The target is the bacterial HTH-type transcriptional regulator SarZ.

Target sequence: MDNREVINDVLVNLFNEILRLEEEAIITDKYKDISNNDMHIIEAVGLGGGNMSSIAAKLKITVGSLTTSMNSLVKKGYVKRERSEKDRRVVFIQLTNKGRMAYHHHAEFHRQMTEAVIAELNENETEVLVKALDGLRKFFRQYHEQ

Starting minibinder sequence: QKLYSKTQIKYILLAHAIIALAEAKTEEQKEKIIEAFRKSILALDLADDPEGYSEVLEAFKRDLEEILQ

Predicted starting complex, target first:
């Protein structure tokens, strides 16, 4: 088995663990009714909001695919639809107060994780980690092209 | 002494595994690093307090030092 195959297998195992950590970050007693996918939609809406087309573009999915998930998030109270005051035919998606709270909770969780990692690493280890993470990003892009 | 949550320790374990893999020179070292990482995640799931979480982290760091000698 050549070096590329072993490196690829190792990276896939690490990638799977990263996905488990993301899922764990989302599952809390406070927001048990939203999935990892729901949280990605909340992040794509963001504090500034947007229309369905811009949000779908951020997520790299079609508007049709987004519609069902967005309707669910409206029903759950995380997002709302608003009309533009300048043109009432324009519908804008915004986070509700509950949606903004979920957005900030997720962001604060990631900040706390990053701070814990940085606190446990010296400067040299941090440089190695950053370079390794950049390499992983490039590898995953190339992996999909093969 | 800092006390971390179980999830914070998982992130720290992952960071150390990535660093060790970047430093590994042989296929055998890389396989041992991944095995040690998986063992540490399992041990962490069984731990039930922050001192236990820290013990898992320190054991993993010792394993990495031994693997990379």

All structures and outcomes here were computed from models of the binding interface, not measured.

The first design carried p.Ala15Phe/p.Phe37Ala. Binder Ala15 had rested against target Leu129, and binder Phe37 against target Glu17. The pair seemed to hurt predicted binding badly, and the starting sequence was kept. The binder could not be placed reliably, so contacts offered no explanation, although crowding at position 15 and loss of the ring at 37 were both plausible.

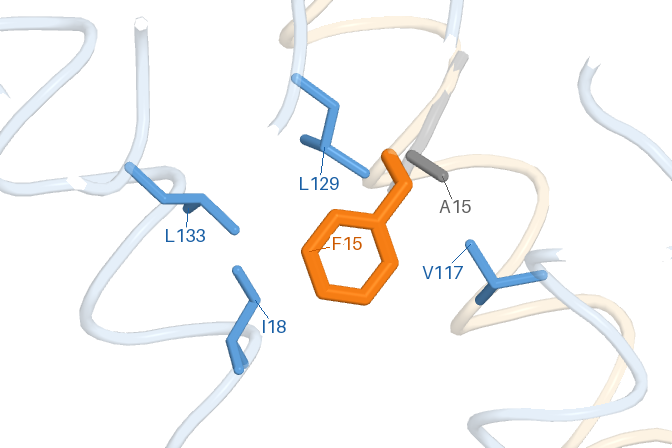
The change p.Ala15Phe beside target Ile18, Val117, Leu129 and Leu133, with the old side chain gray, the new one orange and target residues blue. Here and below, any dashes link polar atoms that lie close in one sampled model; the discussion ignores those that don't recur across predictions.

Next came p.His16Leu/p.Lys30Ile. Binder His16 had grazed target Glu120, Leu121 and Glu125, while binder Lys30 had no lasting contact. Given these changes, predicted binding rose, and this became the best design so far. The new Leu16 only brushed target Leu121, and Ile30 settled on target Val6. Elsewhere, binder Lys61 gained a salt bridge to target Glu120. That bridge or the better hydrophobic match may have helped.

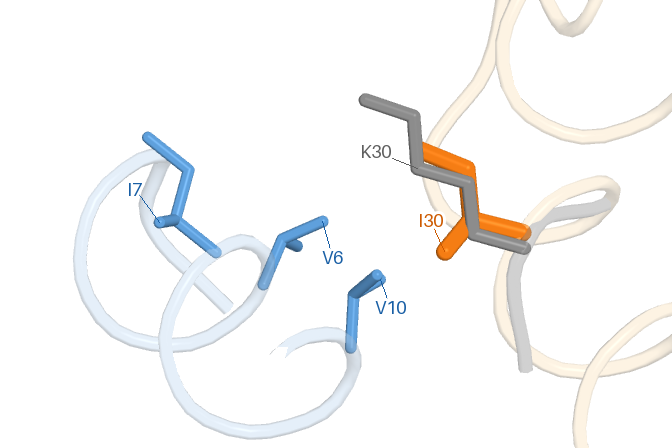
The change p.Lys30Ile beside target Val6, Ile7 and Val10.

Consider p.Lys10Val/p.Ile12Met. Binder Lys10 had lain against target Leu21 and formed a salt bridge with Glu24, while binder Ile12 had touched target Ala116, Val117 and Glu120. The pair greatly worsened modelled binding and was dropped. Val10 still met target Leu21 but could not form the bridge, and Met12 no longer reached target Val117. Either loss could have mattered, as could binder Tyr4 parting from target Glu120.

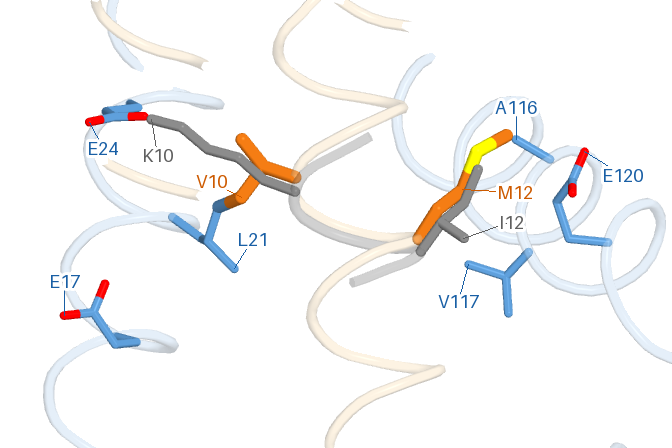
The changes p.Lys10Val/p.Ile12Met with target Leu21, Glu24, Ala116, Val117 and Glu120.

In p.Ile19Leu/p.Glu31Asp, the original Ile19 had contacted target Leu121, Glu125, Val128 and Leu129, and Glu31 had touched target Met1. This binder was predicted to hold the target more loosely and was set aside. Leu19 kept the same partners, while the shorter Asp31 lost its contact. Leucine's different branching may have fitted less well, but the contacts did not settle the cause.

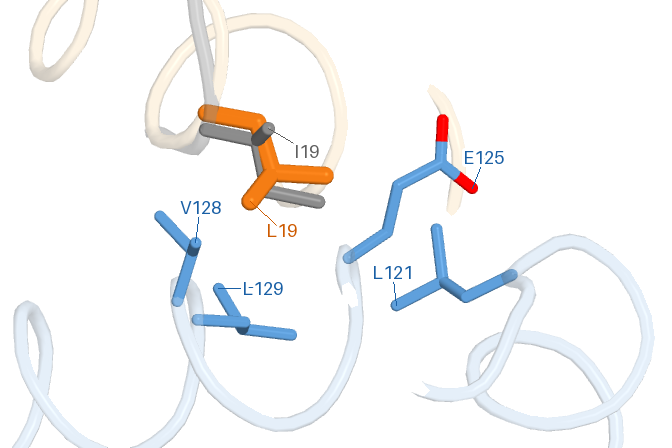
The change p.Ile19Leu among target Leu121, Glu125, Val128 and Leu129.

The binder's second helix then received p.Ile34Gln/p.Phe37Tyr/p.Ile41Met. Its Ile34 had touched target Asp9, Val10 and Asn13, its Phe37 target Leu14 and Glu17, and its Ile41 target Glu17. The set appeared to help predicted binding, and all three were carried forward. Tyr37 hydrogen-bonded to target Glu17, Met41 reached target Leu21, and Gln34 only skimmed the surface. Giving the glutamate a hydroxyl partner was a plausible benefit, though no change was tested alone.

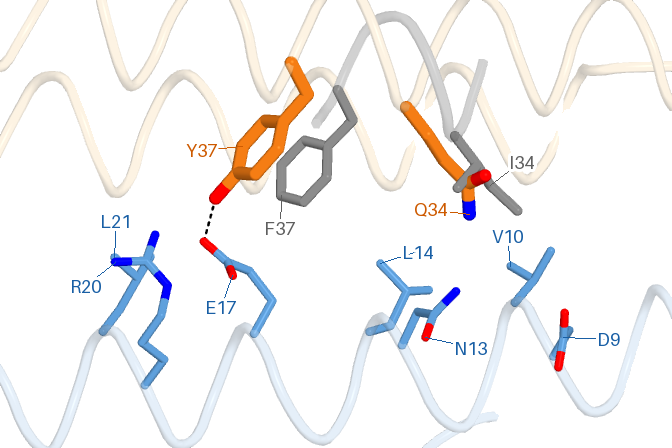
The changes p.Ile34Gln/p.Phe37Tyr facing target Asp9, Val10, Asn13, Leu14 and Glu17.

Before p.Ala15Lys/p.Ile30Phe, binder Ala15 sat against target Val117 and Leu129, and binder Ile30 against target Val10. With these changes, computed binding dropped steeply, and neither was kept. Lys15 had the same hydrophobic neighbours as the alanine, while Phe30 shifted to target Ile7. Burying a long, charged side chain was probably costly. Together with the earlier phenylalanine, this suggested little room at position 15.

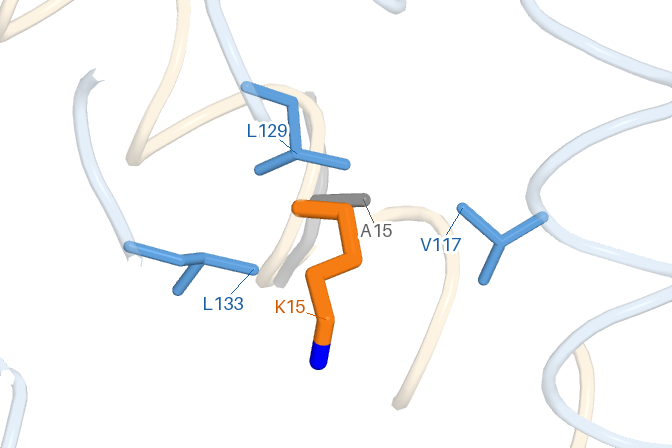
The change p.Ala15Lys near target Val117, Leu129 and Leu133.

Take next p.Gln8Glu/p.Ala22Gly/p.Tyr37Lys. Binder Gln8 had leaned on target Met113 and Ala116, Ala22 had grazed target Val128, and Tyr37 had bonded to target Glu17. The combination left predicted binding far weaker and was discarded. Glu8 kept its partners, Gly22 had none, and Lys37 merely brushed target Asn13 instead of pairing with Glu17. The lost tyrosine contact, a new charge beside nonpolar residues and glycine's tendency to loosen helices could all have contributed.

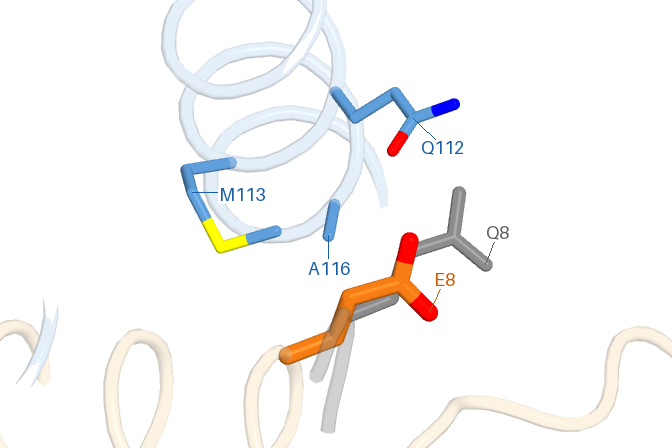
The change p.Gln8Glu beside target Gln112, Met113 and Ala116.

The changes p.Lys10Trp/p.Leu16Tyr replaced the lysine that contacted target Leu21 and Glu24 and a leucine lightly touching target Leu121. This binder was expected to bind much more loosely than the best design so far, which stayed in place. Trp10 spread over target Arg20, Leu21 and Glu24, and Tyr16 hydrogen-bonded to the backbone of target Glu120. The added contact apparently could not repay the lost salt bridge and the broken hydrogen bond between binder Tyr37 and target Glu17.

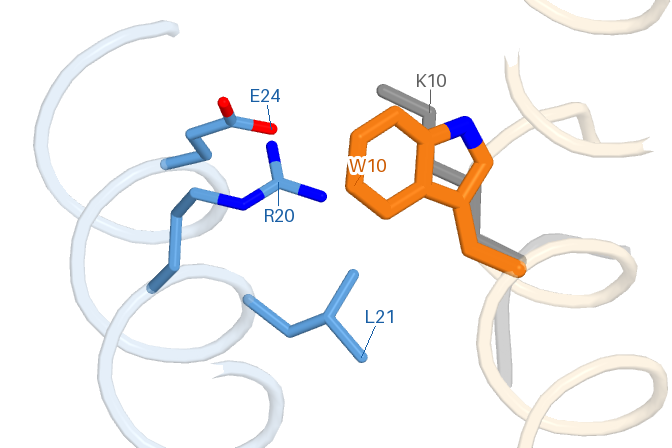
The change p.Lys10Trp with target Arg20, Leu21 and Glu24.

Another design combined p.Gln8Tyr/p.Tyr11Val/p.Gln34Phe. Binder Gln8 had touched target Met113 and Ala116, and Gln34 had skimmed target Val10 and Asn13. Binder Tyr11 had lain against target Leu21 and Met113 while hydrogen-bonding to Glu22. In the prediction, the set seemed very harmful to binding, and it was rejected. Tyr8 added target Phe109 and Gln112, and Phe34 made firmer contact, but Val11 reached only target Met113 and Val117. Losing the tyrosine's reach and hydroxyl may have outweighed the gains.

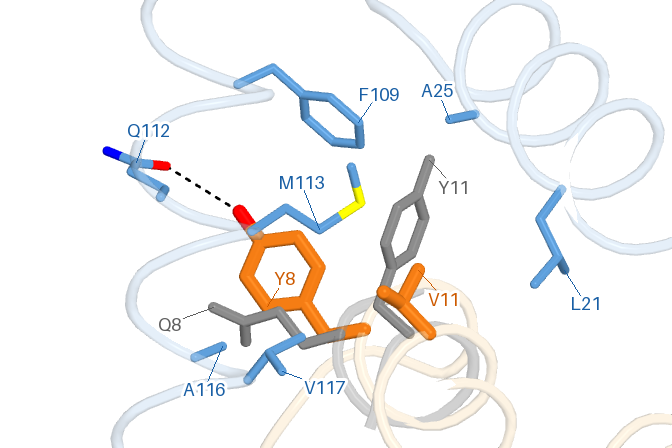
The changes p.Gln8Tyr/p.Tyr11Val among target Leu21, Phe109, Gln112, Met113 and Val117.

Then came p.Ile9Met/p.Glu27Val/p.Gln34Met. Binder Ile9 had no regular partner, Glu27 had touched target Val6, and Gln34 had lightly met target Val10 and Asn13. Predicted binding fell sharply, so the changes were abandoned. No dependable arrangement of the complex emerged, and the sparse original contacts did not explain why.

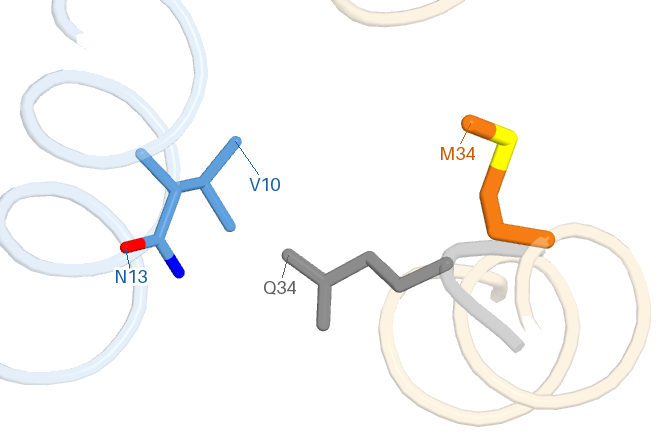
The change p.Gln34Met laid onto the earlier design's pose, near target Val10 and Asn13.

Now consider p.Tyr4Leu/p.Glu27Ile. Binder Tyr4, in a loop, had rested on target Ala116 and Glu120 and hydrogen-bonded to the latter, while binder Glu27 had met target Val6. The pair left modelled binding about the same and was not adopted. Leu4 only grazed the tyrosine's partners, and Ile27 kept target Val6. The hydrogen bond seemed dispensable, unless new packing of binder Lys61 against target Glu120 compensated.

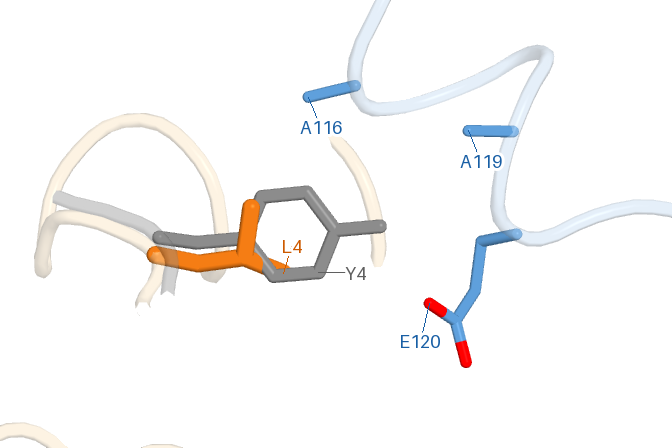
The change p.Tyr4Leu beside target Ala116, Ala119 and Glu120.

With p.Tyr4Glu/p.Leu16Met, the same tyrosine was replaced, along with the leucine that brushed target Leu121. The resulting binder was predicted to bind more loosely and was not retained. Met16 lay against target Glu120 and Leu121, but Glu4 made no lasting contact. Since leucine had been tolerated at position 4, repulsion between the new glutamate and target Glu120 was a reasonable suspect.

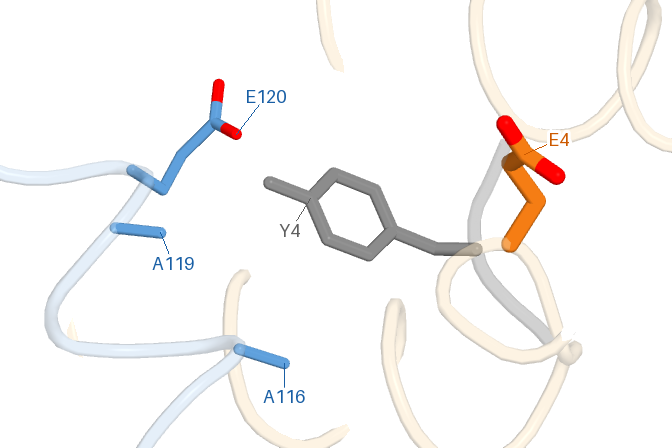
The change p.Tyr4Glu beside target Ala116, Ala119 and Glu120.

The next design was p.Tyr4His/p.Leu14Gln/p.Tyr37Trp. Binder Leu14 had nestled against target Ile18 and Leu21, and the two tyrosines had bonded to target Glu120 and Glu17, respectively. The set appeared to damage computed binding severely and was dropped. His4 preserved its hydrogen bond, whereas Trp37 touched target Leu14 and Glu17 without one. Gln14 put a polar amide against target Leu14 and Ile18, probably a poor match, and binder Lys10 lost its bridge to target Glu24.

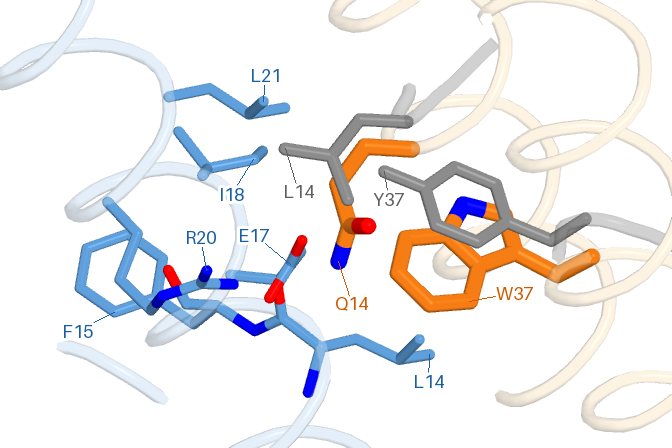
The changes p.Leu14Gln/p.Tyr37Trp among target Leu14, Glu17, Ile18 and Leu21.

The pair p.Ile19Val/p.Lys61Leu altered the isoleucine touching target Leu121, Glu125, Val128 and Leu129, and the third-helix lysine bridged to target Glu120. Given both changes, predicted binding plunged, and the best design so far stood. The model found no trustworthy placement for the binder. Removing the salt bridge was a possible cause, but this design could not separate the two changes.

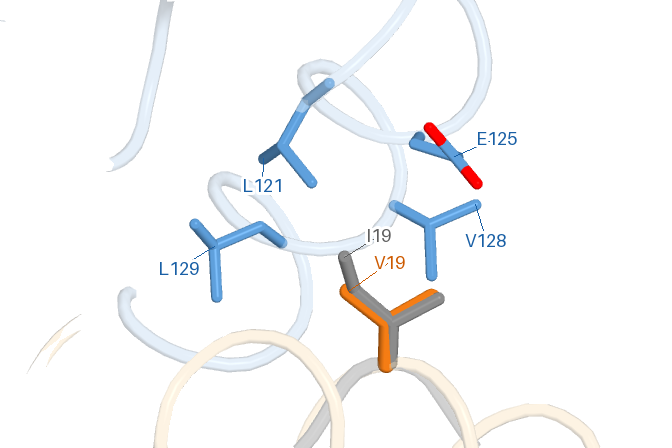
The change p.Ile19Val laid onto the earlier design's pose, with target Leu121, Glu125, Val128 and Leu129.

Turn to p.Glu27Ile/p.Lys61Leu, where the glutamate had touched target Val6 and the lysine had paired with target Glu120. It greatly worsened expected binding and was discarded. Again the binder's placement was uncertain. Because Ile27 had been tolerated earlier, suspicion fell on p.Lys61Leu, which removed a positive partner for the target's glutamate.

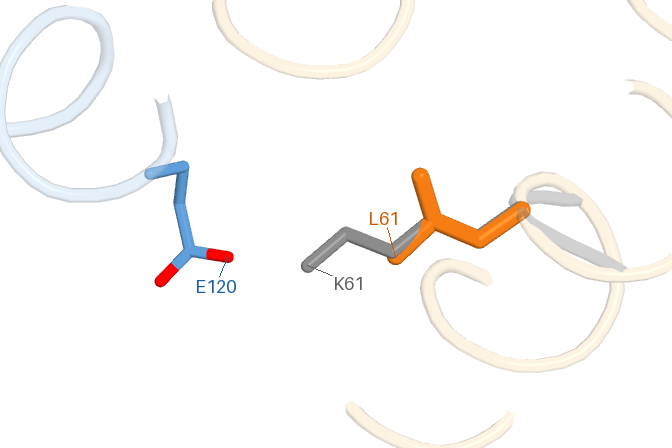
The change p.Lys61Leu laid onto the earlier design's pose, near target Glu120.

As for p.Glu27Thr/p.Gly52Glu, binder Glu27 had rested on target Val6, while Gly52 in the third helix had no steady partner. This binder was predicted to bind much like the best design so far, which was retained. Thr27 grazed target Asn3 and Val6, and Glu52 made no lasting contact, suggesting that both positions were peripheral.

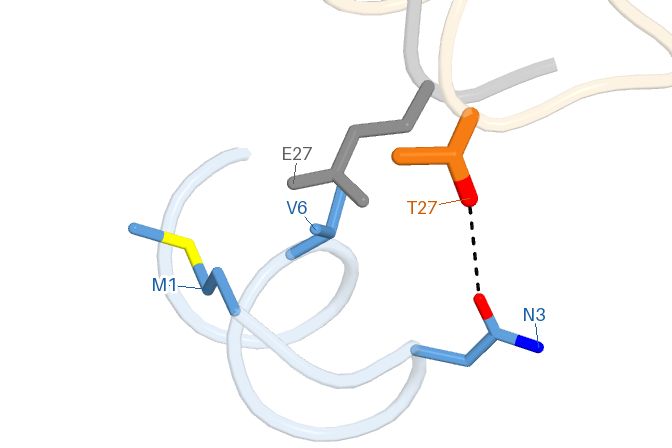
The change p.Glu27Thr near target Met1, Asn3 and Val6.

In p.Tyr4Phe/p.Glu27Lys/p.Tyr37Arg, the outgoing tyrosines had hydrogen-bonded to target Glu120 and Glu17, and the glutamate had touched target Val6. The set seemed to hurt predicted binding and was left behind. Phe4 kept its packing without the hydrogen bond, Lys27 bonded to the backbone of target Met1, and Arg37 formed a salt bridge with target Glu17. Charge pairing may have been a poor substitute for tyrosine's ring and hydroxyl at 37, though the other changes clouded that reading.

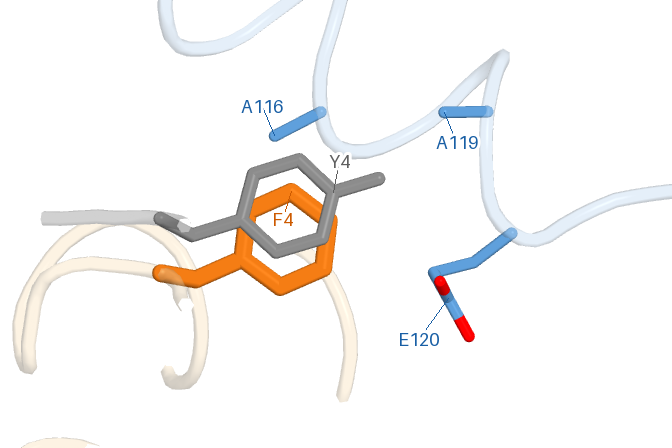
The change p.Tyr4Phe beside target Ala116, Ala119 and Glu120.

The first helix then received p.Thr7Met/p.Ile19Val. Binder Thr7 had contacted target Phe109 and Met113, and binder Ile19 target Leu121, Glu125, Val128 and Leu129. With this pair, predicted binding rose, and both changes were kept. Met7 spanned target Glu24, Ala25 and Phe109. Val19 gave up target Leu121, which binder Leu16 now met more firmly. Methionine's longer reach may have supplied the gain, while valine preserved isoleucine's branching near the backbone. Its acceptance here further implicated p.Lys61Leu in the earlier pairing.

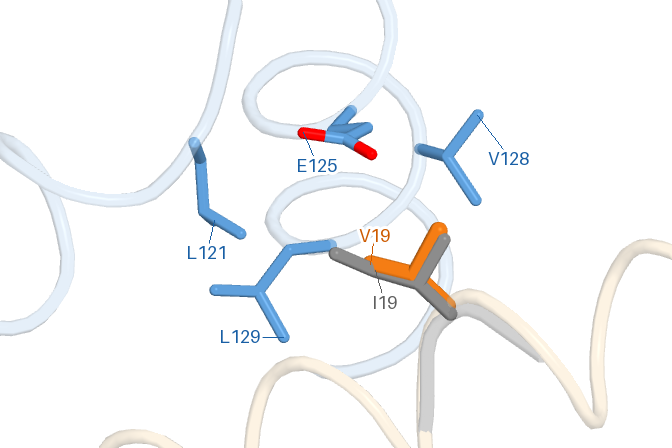
The change p.Ile19Val among target Leu121, Glu125, Val128 and Leu129.

That design was the best overall, with far better predicted binding than the start. It carried p.Thr7Met/p.His16Leu/p.Ile19Val/p.Lys30Ile/p.Ile34Gln/p.Phe37Tyr/p.Ile41Met, and its interface was modelled with confidence.

Final sequence: QKLYSKMQIKYILLALAIVALAEAKTEEQIEKIQEAYRKSMLALDLADDPEGYSEVLEAFKRDLEEILQ

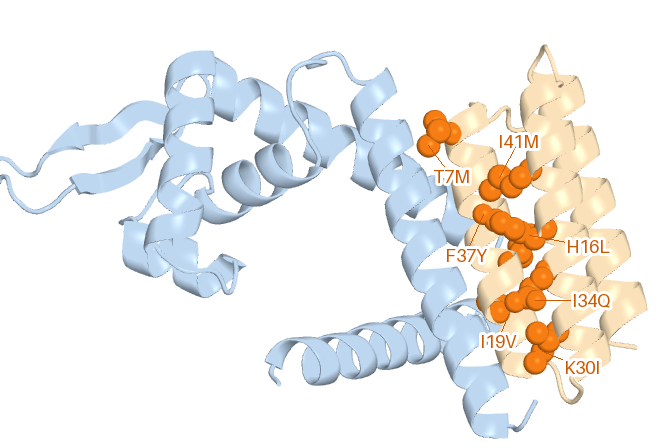
The whole final complex, with the target pale blue, the binder pale orange and side chains that differ from the start as orange spheres.

The predictions favored a largely hydrophobic face on the binder's first helix: a long side chain at 7, nonpolar residues at 12, 14, 16 and 18, a small alanine at 15 against target Val117 and Leu129, and valine or isoleucine at 19. Binder Ile30 and Met41 extended this face to target Val10 and Leu21. Around it, they favored partners for the target's glutamates, with salt bridges from binder Lys10 and Lys61 to target Glu24 and Glu120, and hydrogen bonds from binder Tyr11 and Tyr37 to target Glu22 and Glu17. Binder positions 4, 27 and 52 allowed some variation.

Designs fared worse in the predictions when they removed either of those lysines or tyrosines, put bulk at binder position 15, made 14 polar, or placed an acid at 4 or 8, even when they gained other contacts. Because every design combined changes, each of these preferences remained an inference.